The target is an ArsR family transcriptional regulator from Pseudomonadota: MQTEPQLQEVLHALANRHRLMIIRWLADPKAHFPIQRDGDLTEDGVCVSFITDKTGLSQPTVTTHMQVLAKAGLVIPTRIKNWVYYRLNDAVAEQFLGELGALLRRS

The starting binder is an antibody Fv, with a heavy chain (HC) and a light chain (LC): VH: QVQLQETGGGLVQPGGSMKISCVTSGFTLSKYWMSWVRQSPGKGLEWVAEIFNKRHKYTTYYAPSVKGRFTVSRDDSQNMVYLQMNNLRAEDTGIYYCAQSSTEVHGMQYWGQGTTVTVSS VL: DIVLTQTPLTLPVSPGQRATISCRASQSLVNVVFNTLNWYQQKPGQPPKLLVHAASKLASGVPARFSGSGSGTDFTLTIHPVEPEDFATYYCQQDNDYPYTFGGGTKLEIK

Co-folded model of the target and the binder:
């Protein structure tokens, strides 16, 4: 269960249209990205170049967004050789949904 | 608990061939990448070859100094990693280590004790 | 090939003092969010032992007196305080691009 600072950090990380869209893509990477030569879309994640191409932003800008998401624990970076892949951190996502649901429910 | 043990080194003449092995235990070999690294007084530490696991298609990589002459391979069911060395040269002389790495720890975290290969007339 | 230049080649130090070892890369070792520089310790008759990976992350079981820092082309391994068991040779190594390469080593010696 996340502490209050962790919940706050996740909310901050999602408060950007590009990062929110990236998270939507990483939640279902096979629906949004082509098969990768190296790295598996599900087990390793989506390579940073594919994310960059889909956003239409520069790679330094995408890297900054990915760092914000990773600091919040929402994504996990994996390196295979010179390529970096990102996948959704399912555990953090599930915990965040539970905490947010508990916060917003009346009783 | 993790153990790596190289075997098969010895004396070989230039132009000869040799196969060295790495016996592994204490970890699930099929989850890890494996490398060969050699060490000599003249050249220090030199990375030789790397082989990925099954998930990453057993992809292999070689240092330019050995490419085309050396072949790295593995048998996950036997907990073995191999290095076939052909057309050996004097500069291939050294202590050969096998080493384990992974996507989690991008250094060679566990090393064997090494086996000595001497290429000399 | 990426060349790693370590300085000094030999570092005399007394136990209890600080040792600082430098590694300079011929090109940047930053790969997106990863610093691709590792540090190893090697004692005579033994294989290298991983101390630091990703420039600053201590390997499992490594004492807190070891620390790595730096980014880009300039990296530092610091030992403070130096203990008697720390007298050994230290190597930096990059895994940014093939072939992986090692520095020439720094021998930490008792002063």
């Amino acid at each position: 269960m996340q502490t209050e600072p962790q919940l706050q950090e996740v909310l901050h990380a999602l408060a950007n249209r590009h990062r929110l869209m990236i998270i939507r893509w990483l939640a279902d990477p096979k629906a949004h990205f082509p098969i990768q030569r190296d790295g598996d879309l599900t087990e390793d994640g989506v390579c940073v170049s594919f994310i960059t191409d889909k956003t239409g932003l520069s790679q330094p800008t995408v890297t900054t967004h990915m760092q914000v998401l990773a600091k919040a624990g929402l994504v996990i970076p994996t390196r295979i050789k010179n390529w970096v892949y990102y996948r959704l951190n399912d555990a953090v996502a599930e915990q965040f949904l539970g905490e947010l649901g508990a916060l917003l429910r009346r009783s | 608990q993790v153990q790596l043990q190289e075997t098969g080194g010895g004396l070989v003449q230039p132009g000869g061939s040799m196969k060295i092995s790495c016996v592994t235990s204490g970890f699930t070999l099929s989850k890890y990448w494996m490398s060969w690294v050699r060490q000599s007084p003249g050249k220090g530490l030199e990375w030789v070859a790397e082989i990925f696991n099954k998930r990453h298609k057993y992809t292999t990589y070689y240092a330019p100094s050995v490419k085309g002459r050396f072949t790295v391979s593995r048998d996950d069911s036997q907990n073995m990693v191999y290095l076939q060395m052909n057309n050996l040269r004097a500069e291939d002389t050294g202590i050969y280590y096998c080493a384990q790495s992974s996507t989690e720890v991008h250094g060679m975290q566990y090393w064997g004790q090494g086996t000595t290969v001497t290429v000399s007339s | 090939d990426i060349v790693l230049t370590q300085t000094p080649l030999t570092l005399p130090v007394s136990p209890g003092q600080r040792a600082t070892i430098s590694c300079r890369a011929s090109q940047s070792l930053v790969n997106v969010v990863f610093n691709t520089l590792n540090w190893y310790q090697q004692k005579p008759g033994q294989p290298p032992k991983l101390l630091v990976h990703a420039a600053s992350k201590l390997a499992s079981g490594v004492p807190a007196r070891f620390s790595g820092s730096g980014s880009g082309t300039d990296f530092t391994l610091t030992i403070h305080p130096v203990e008697p068991e720390d007298f050994a040779t230290y190597y930096c190594q990059q895994d940014n691009d093939y072939p992986y390469t090692f520095g020439g080593g720094t021998k930490l010696e008792i002063k």

The site spans the target's strands and turn from P77 to Y86, helix residues V48, Q59, T63 and Q67, and loop residues Q36 to D38, E43 and D44. Binder residues are marked HC or LC and numbered sequentially along each chain; unmarked residues are the target's. Every structure and outcome here is a model's prediction, not a laboratory measurement.

What follows from LC N to P at position 31 and D to S at position 97? The variant scores below the starting design and has no reliable pose. LC N31 hydrogen-bonds to the N82 backbone, while LC D97 only grazes N82. Proline may disrupt that bond or the loop's shape.

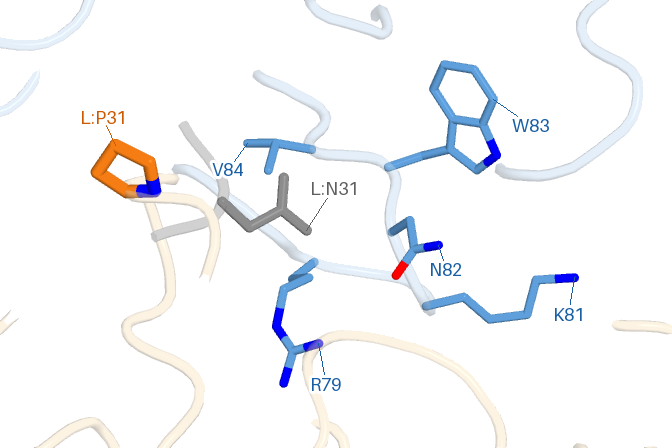
LC N to P at position 31, overlaid on the earlier pose near K81, N82 and V84, with the old side chain gray, the new orange and target residues blue. These views use one predicted model apiece and draw its polar contacts as dashes; the text follows the consensus of the predictions, so the two can differ.

How about HC K to Q at position 57 with LC F to V at position 34? These edits are expected to hurt, and the pose becomes uncertain. HC K57 bonds to the R37 backbone, and LC F34 lies across P77, T78, R79 and V84, a patch valine is probably too small to cover.

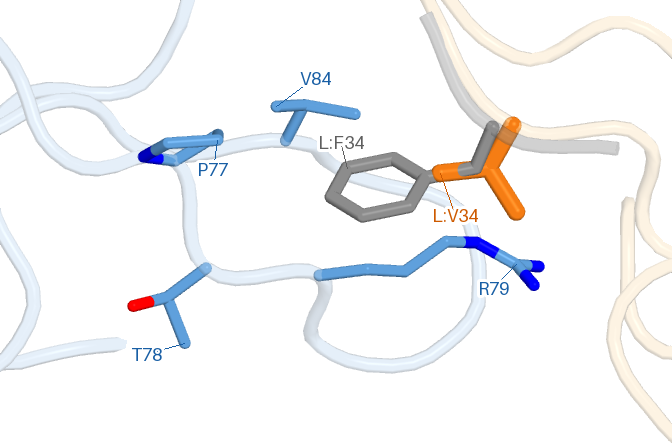
LC F to V at position 34, beside P77, T78, R79 and V84.

What of HC H to N at position 56 and H to A at position 106, plus LC N to F at position 31 and T to D at position 36? The set is predicted to be harmful, with no dependable placement. The original residues engage D44, I80, R79 and N82. Alanine cannot reproduce the side-chain bonding of HC H106 to R79, though blame cannot be assigned.

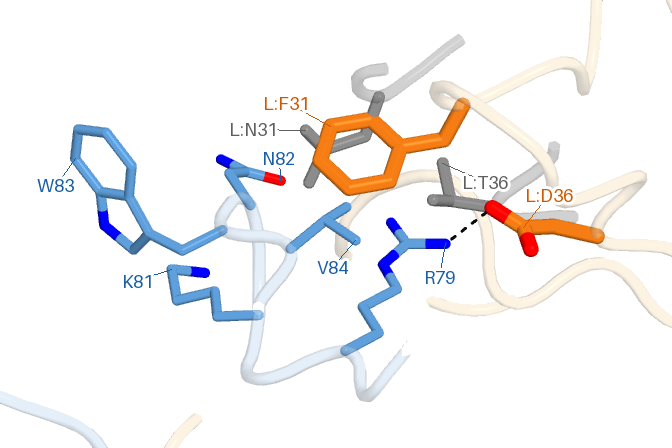
LC N to F at position 31 and T to D at position 36, near R79, N82 and V84.

How do HC T to Q at position 103 and LC V to E at position 32 fare? They are expected to help, and this variant becomes the working design. HC T103 merely rests against T78; glutamine hydrogen-bonds to T78 and D44 and lies against I80. LC E32 keeps valine's contacts with T63 and V84, reaches V48 and Y86, and bonds to the T63 and Y86 hydroxyls. Longer polar side chains seem to suit both spots, although HC H56 loses its bond to D44.

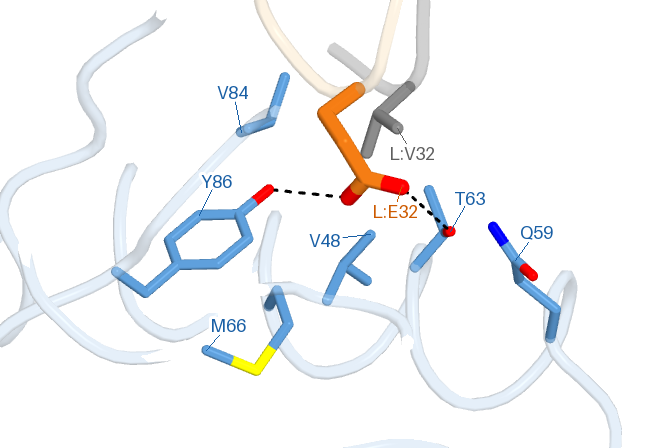
LC V to E at position 32, among V48, T63, V84 and Y86.

What comes of LC N to I at position 31 and N to L at position 96? The variant scores above the working design and replaces it. LC I31 trades a bond to the N82 backbone for packing against N82 and V84, which may favor a greasy side chain. LC position 96 barely reaches N82 either way.

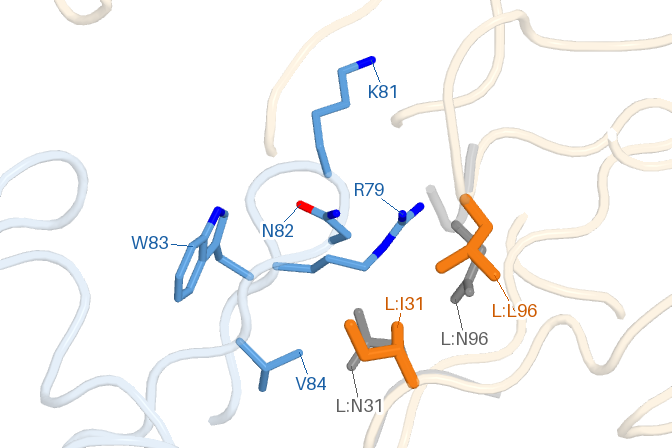
LC N to I at position 31 and N to L at position 96, near N82 and V84.

What about HC Q to N at position 103 with LC V to A at position 33? This variant is less likely to bind, by the model. HC N103 loses the D44 bond and only brushes T78 and I80, while LC A33 gives up contact with P77. Both side chains appear too short.

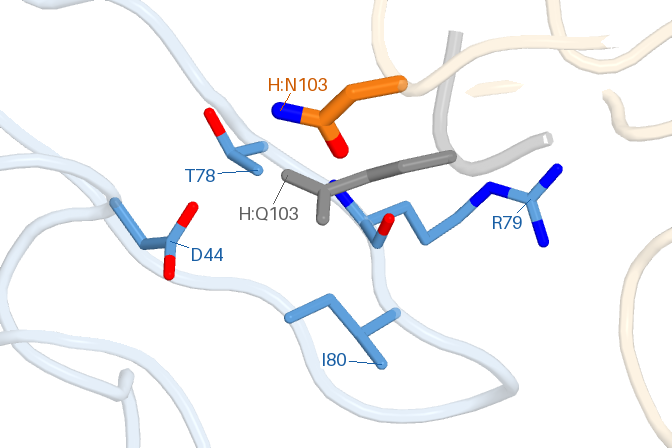
HC Q to N at position 103, near D44, T78 and I80.

Where do HC W to M at position 33 and LC D to E at position 95 lead? They are expected to hurt badly, leaving no trustworthy pose. HC W33 presses on I80 and K81, and LC D95 forms a salt bridge with R79. Glutamate preserves the charge, so its extra length or the missing ring may be responsible.

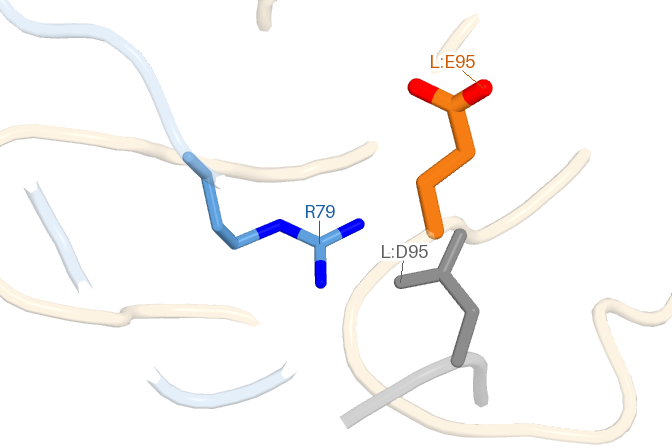
LC D to E at position 95, beside R79.

And HC W to R at position 33 with H to P at position 56? The variant scores far below the working design and cannot be placed confidently. Arginine replaces the ring on I80 and K81 with a positive charge that K81 could repel. HC H56 hardly contacts the target here, but proline might distort its loop.

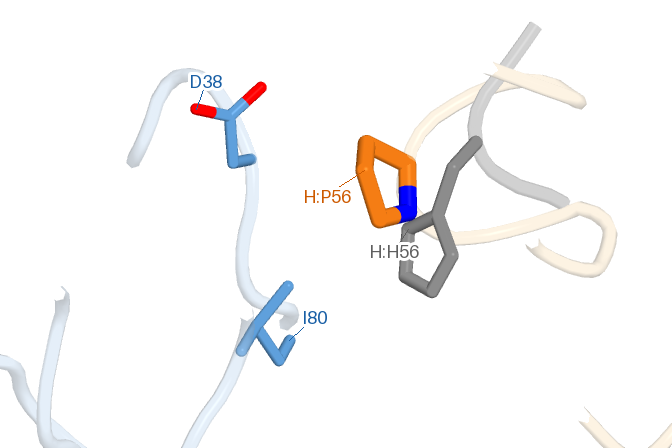
HC H to P at position 56, near D38 and I80.

What happens with HC F to R at position 52, H to Q at position 106 and G to A at position 107, plus LC Y to D at position 98? Together they are predicted to be helpful, giving a new working design. HC Q106 keeps histidine's bond to the K81 backbone and adds bonds to the R79 backbone and side chain, a plausible source of the gain. HC R52 loses phenylalanine's packing on K81, and HC A107 and LC D98 make no lasting contact. Nearby, LC L96 and LC D97 gain bonds to N82.

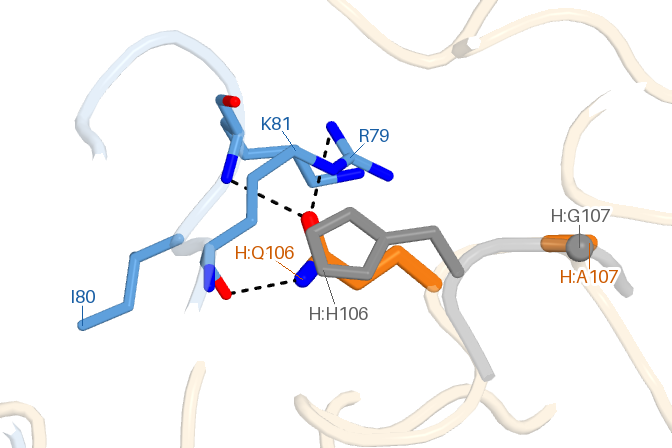
HC H to Q at position 106 and G to A at position 107, near R79, I80 and K81.

How does the model treat HC K to R at position 57 with LC E to D at position 32, L to Y at position 96 and D to S at position 97? The combination is predicted to be very harmful, and no clear pose emerges. HC K57 only skims R37, but the LC edits alter residues bonded to T63, Y86 and N82. Aspartate may fall short of the hydroxyls that LC E32 reaches.

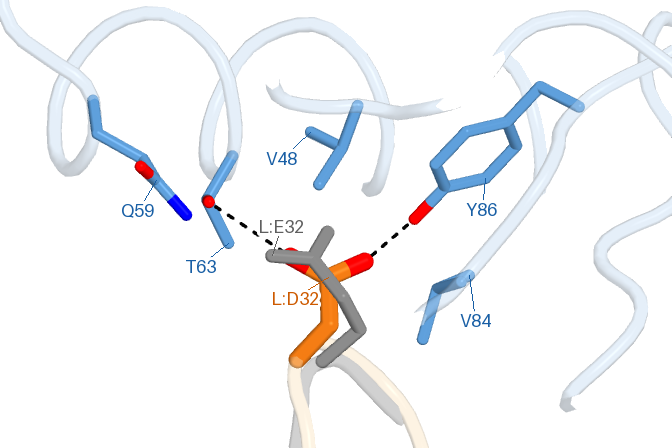
LC E to D at position 32, near T63, V84 and Y86.

What results from LC F to W at position 34 and D to E at position 95? The variant is much less likely to bind, by the model. The pose shifts: LC W34 misses P77, LC E95 pairs with K81 instead of R79, and LC E32 loses its T63 bond. The larger side chains seem to push the interface out of register.

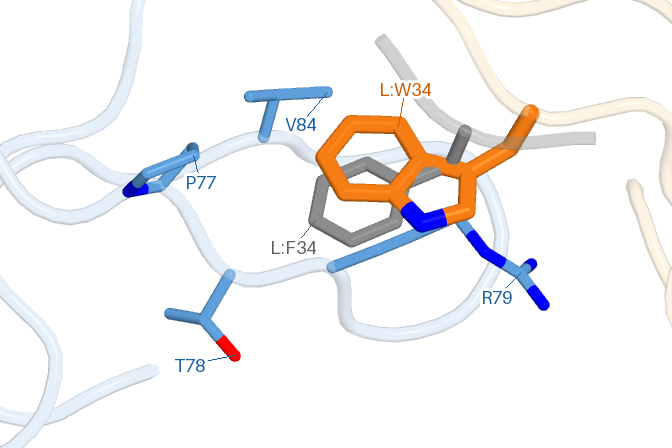
LC F to W at position 34, beside P77, T78, R79 and V84.

What about HC H to V at position 56 with LC F to A at position 34? This pair is expected to hurt greatly, and the pose is unresolved. HC H56 leans on I80, while alanine removes the LC ring spanning P77 to R79 and V84, probably leaving a gap.

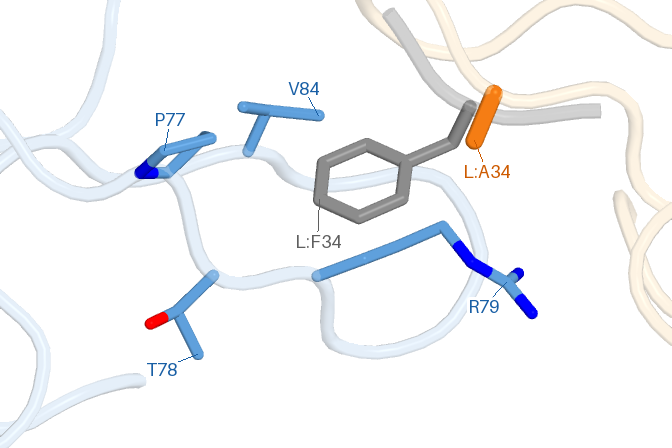
LC F to A at position 34, overlaid on the earlier pose near P77, T78, R79 and V84.

How do LC E to I at position 32 and L to G at position 96 compare? They score far below the working design. LC I32 still touches T63 and V84 but cannot bond to the hydroxyls. LC G96 retains the backbone bond to N82 without leucine's packing. New HC bonds to Q36, D38 and R79 apparently do not compensate.

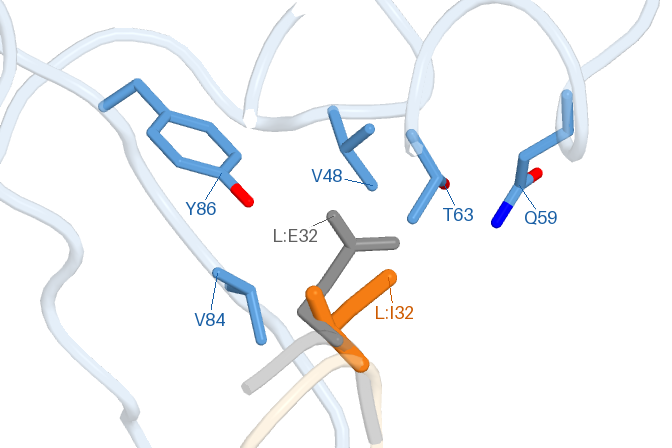
LC E to I at position 32, near T63, V84 and Y86.

What do HC H to N at position 56 and LC D to N at position 97 bring? The variant is more likely to bind, by the model, and becomes the working design. HC N56 has less contact with I80 than histidine, and LC N97 bonds to N82 as aspartate did. The contacts do not explain the gain.

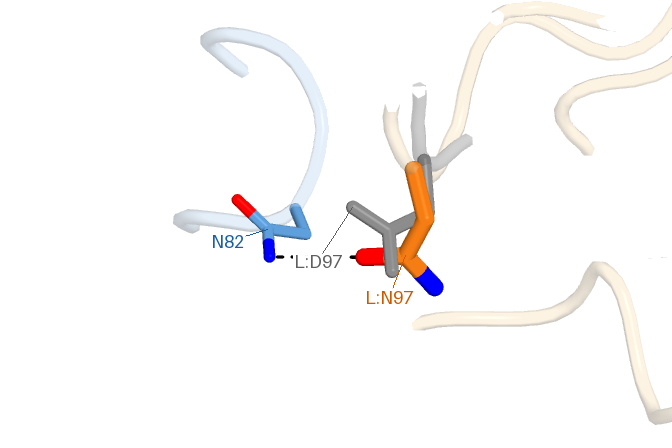
LC D to N at position 97, beside N82.

What follows from LC D to G at position 95 and L to I at position 96? The edits are predicted to be very harmful, with no convincing pose. Glycine cannot form the R79 salt bridge, and isoleucine's branching may disturb the backbone bond to N82.

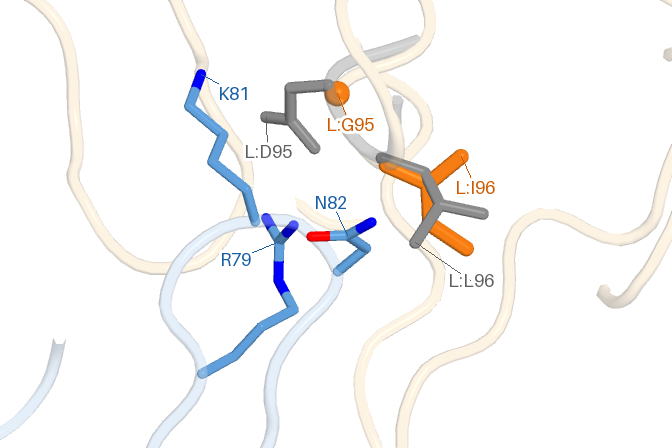
LC D to G at position 95 and L to I at position 96, overlaid on the earlier pose near R79, K81 and N82.

How about LC E to L at position 32 with D to N at position 95? The variant scores far below the working design. LC L32 contacts V48 and V84 but loses the bonds to T63 and Y86. LC N95 keeps its backbone bond to R79 without the salt bridge. Similar size seems no substitute for these carboxylates.

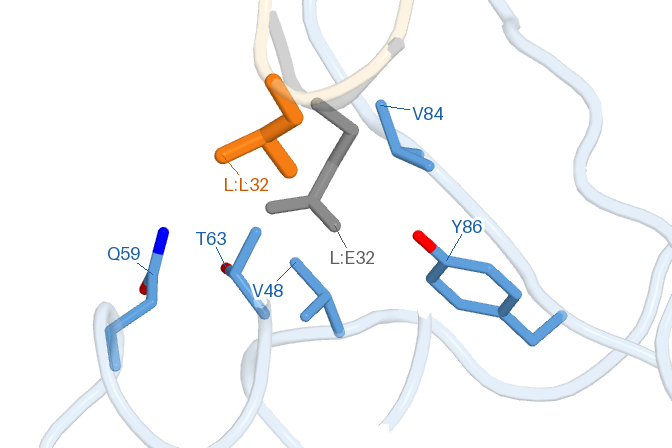
LC E to L at position 32, among V48, T63, V84 and Y86.

The best design overall is the variant that introduced HC N56 and LC N97 together, which scores far above the start and has a confidently predicted interface: VH: QVQLQETGGGLVQPGGSMKISCVTSGFTLSKYWMSWVRQSPGKGLEWVAEIRNKRNKYTTYYAPSVKGRFTVSRDDSQNMVYLQMNNLRAEDTGIYYCAQSSQEVQAMQYWGQGTTVTVSS VL: DIVLTQTPLTLPVSPGQRATISCRASQSLVIEVFNTLNWYQQKPGQPPKLLVHAASKLASGVPARFSGSGSGTDFTLTIHPVEPEDFATYYCQQDLNDPYTFGGGTKLEIK

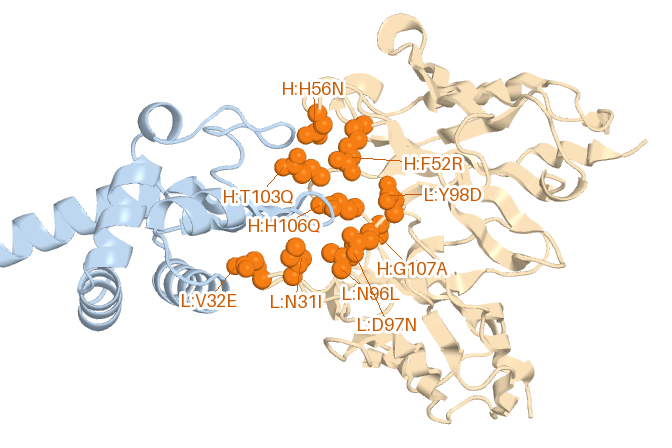
The whole final complex, with the target pale blue, the binder pale orange and side chains changed from the start as orange spheres.

The predictions favor a binder that grips the stretch from P77 to Y86 with closely fitted side chains. R79 is served by aspartate at LC 95 and glutamine at HC 106. Phenylalanine at LC 34 covers P77 to R79 and V84, and tryptophan at HC 33 covers I80 and K81. Glutamate at LC 32 reaches the T63 and Y86 hydroxyls, while glutamine at HC 103 reaches D44. Around N82, the model prefers isoleucine at LC 31, leucine at LC 96 and asparagine at LC 97.

Because edits came in groups, individual credit remains an inference. Still, the predictions argue against replacing the rings at HC 33 and LC 34, shortening HC 103, putting proline in these loops, or changing the length or charge of the acids at LC 32 and LC 95.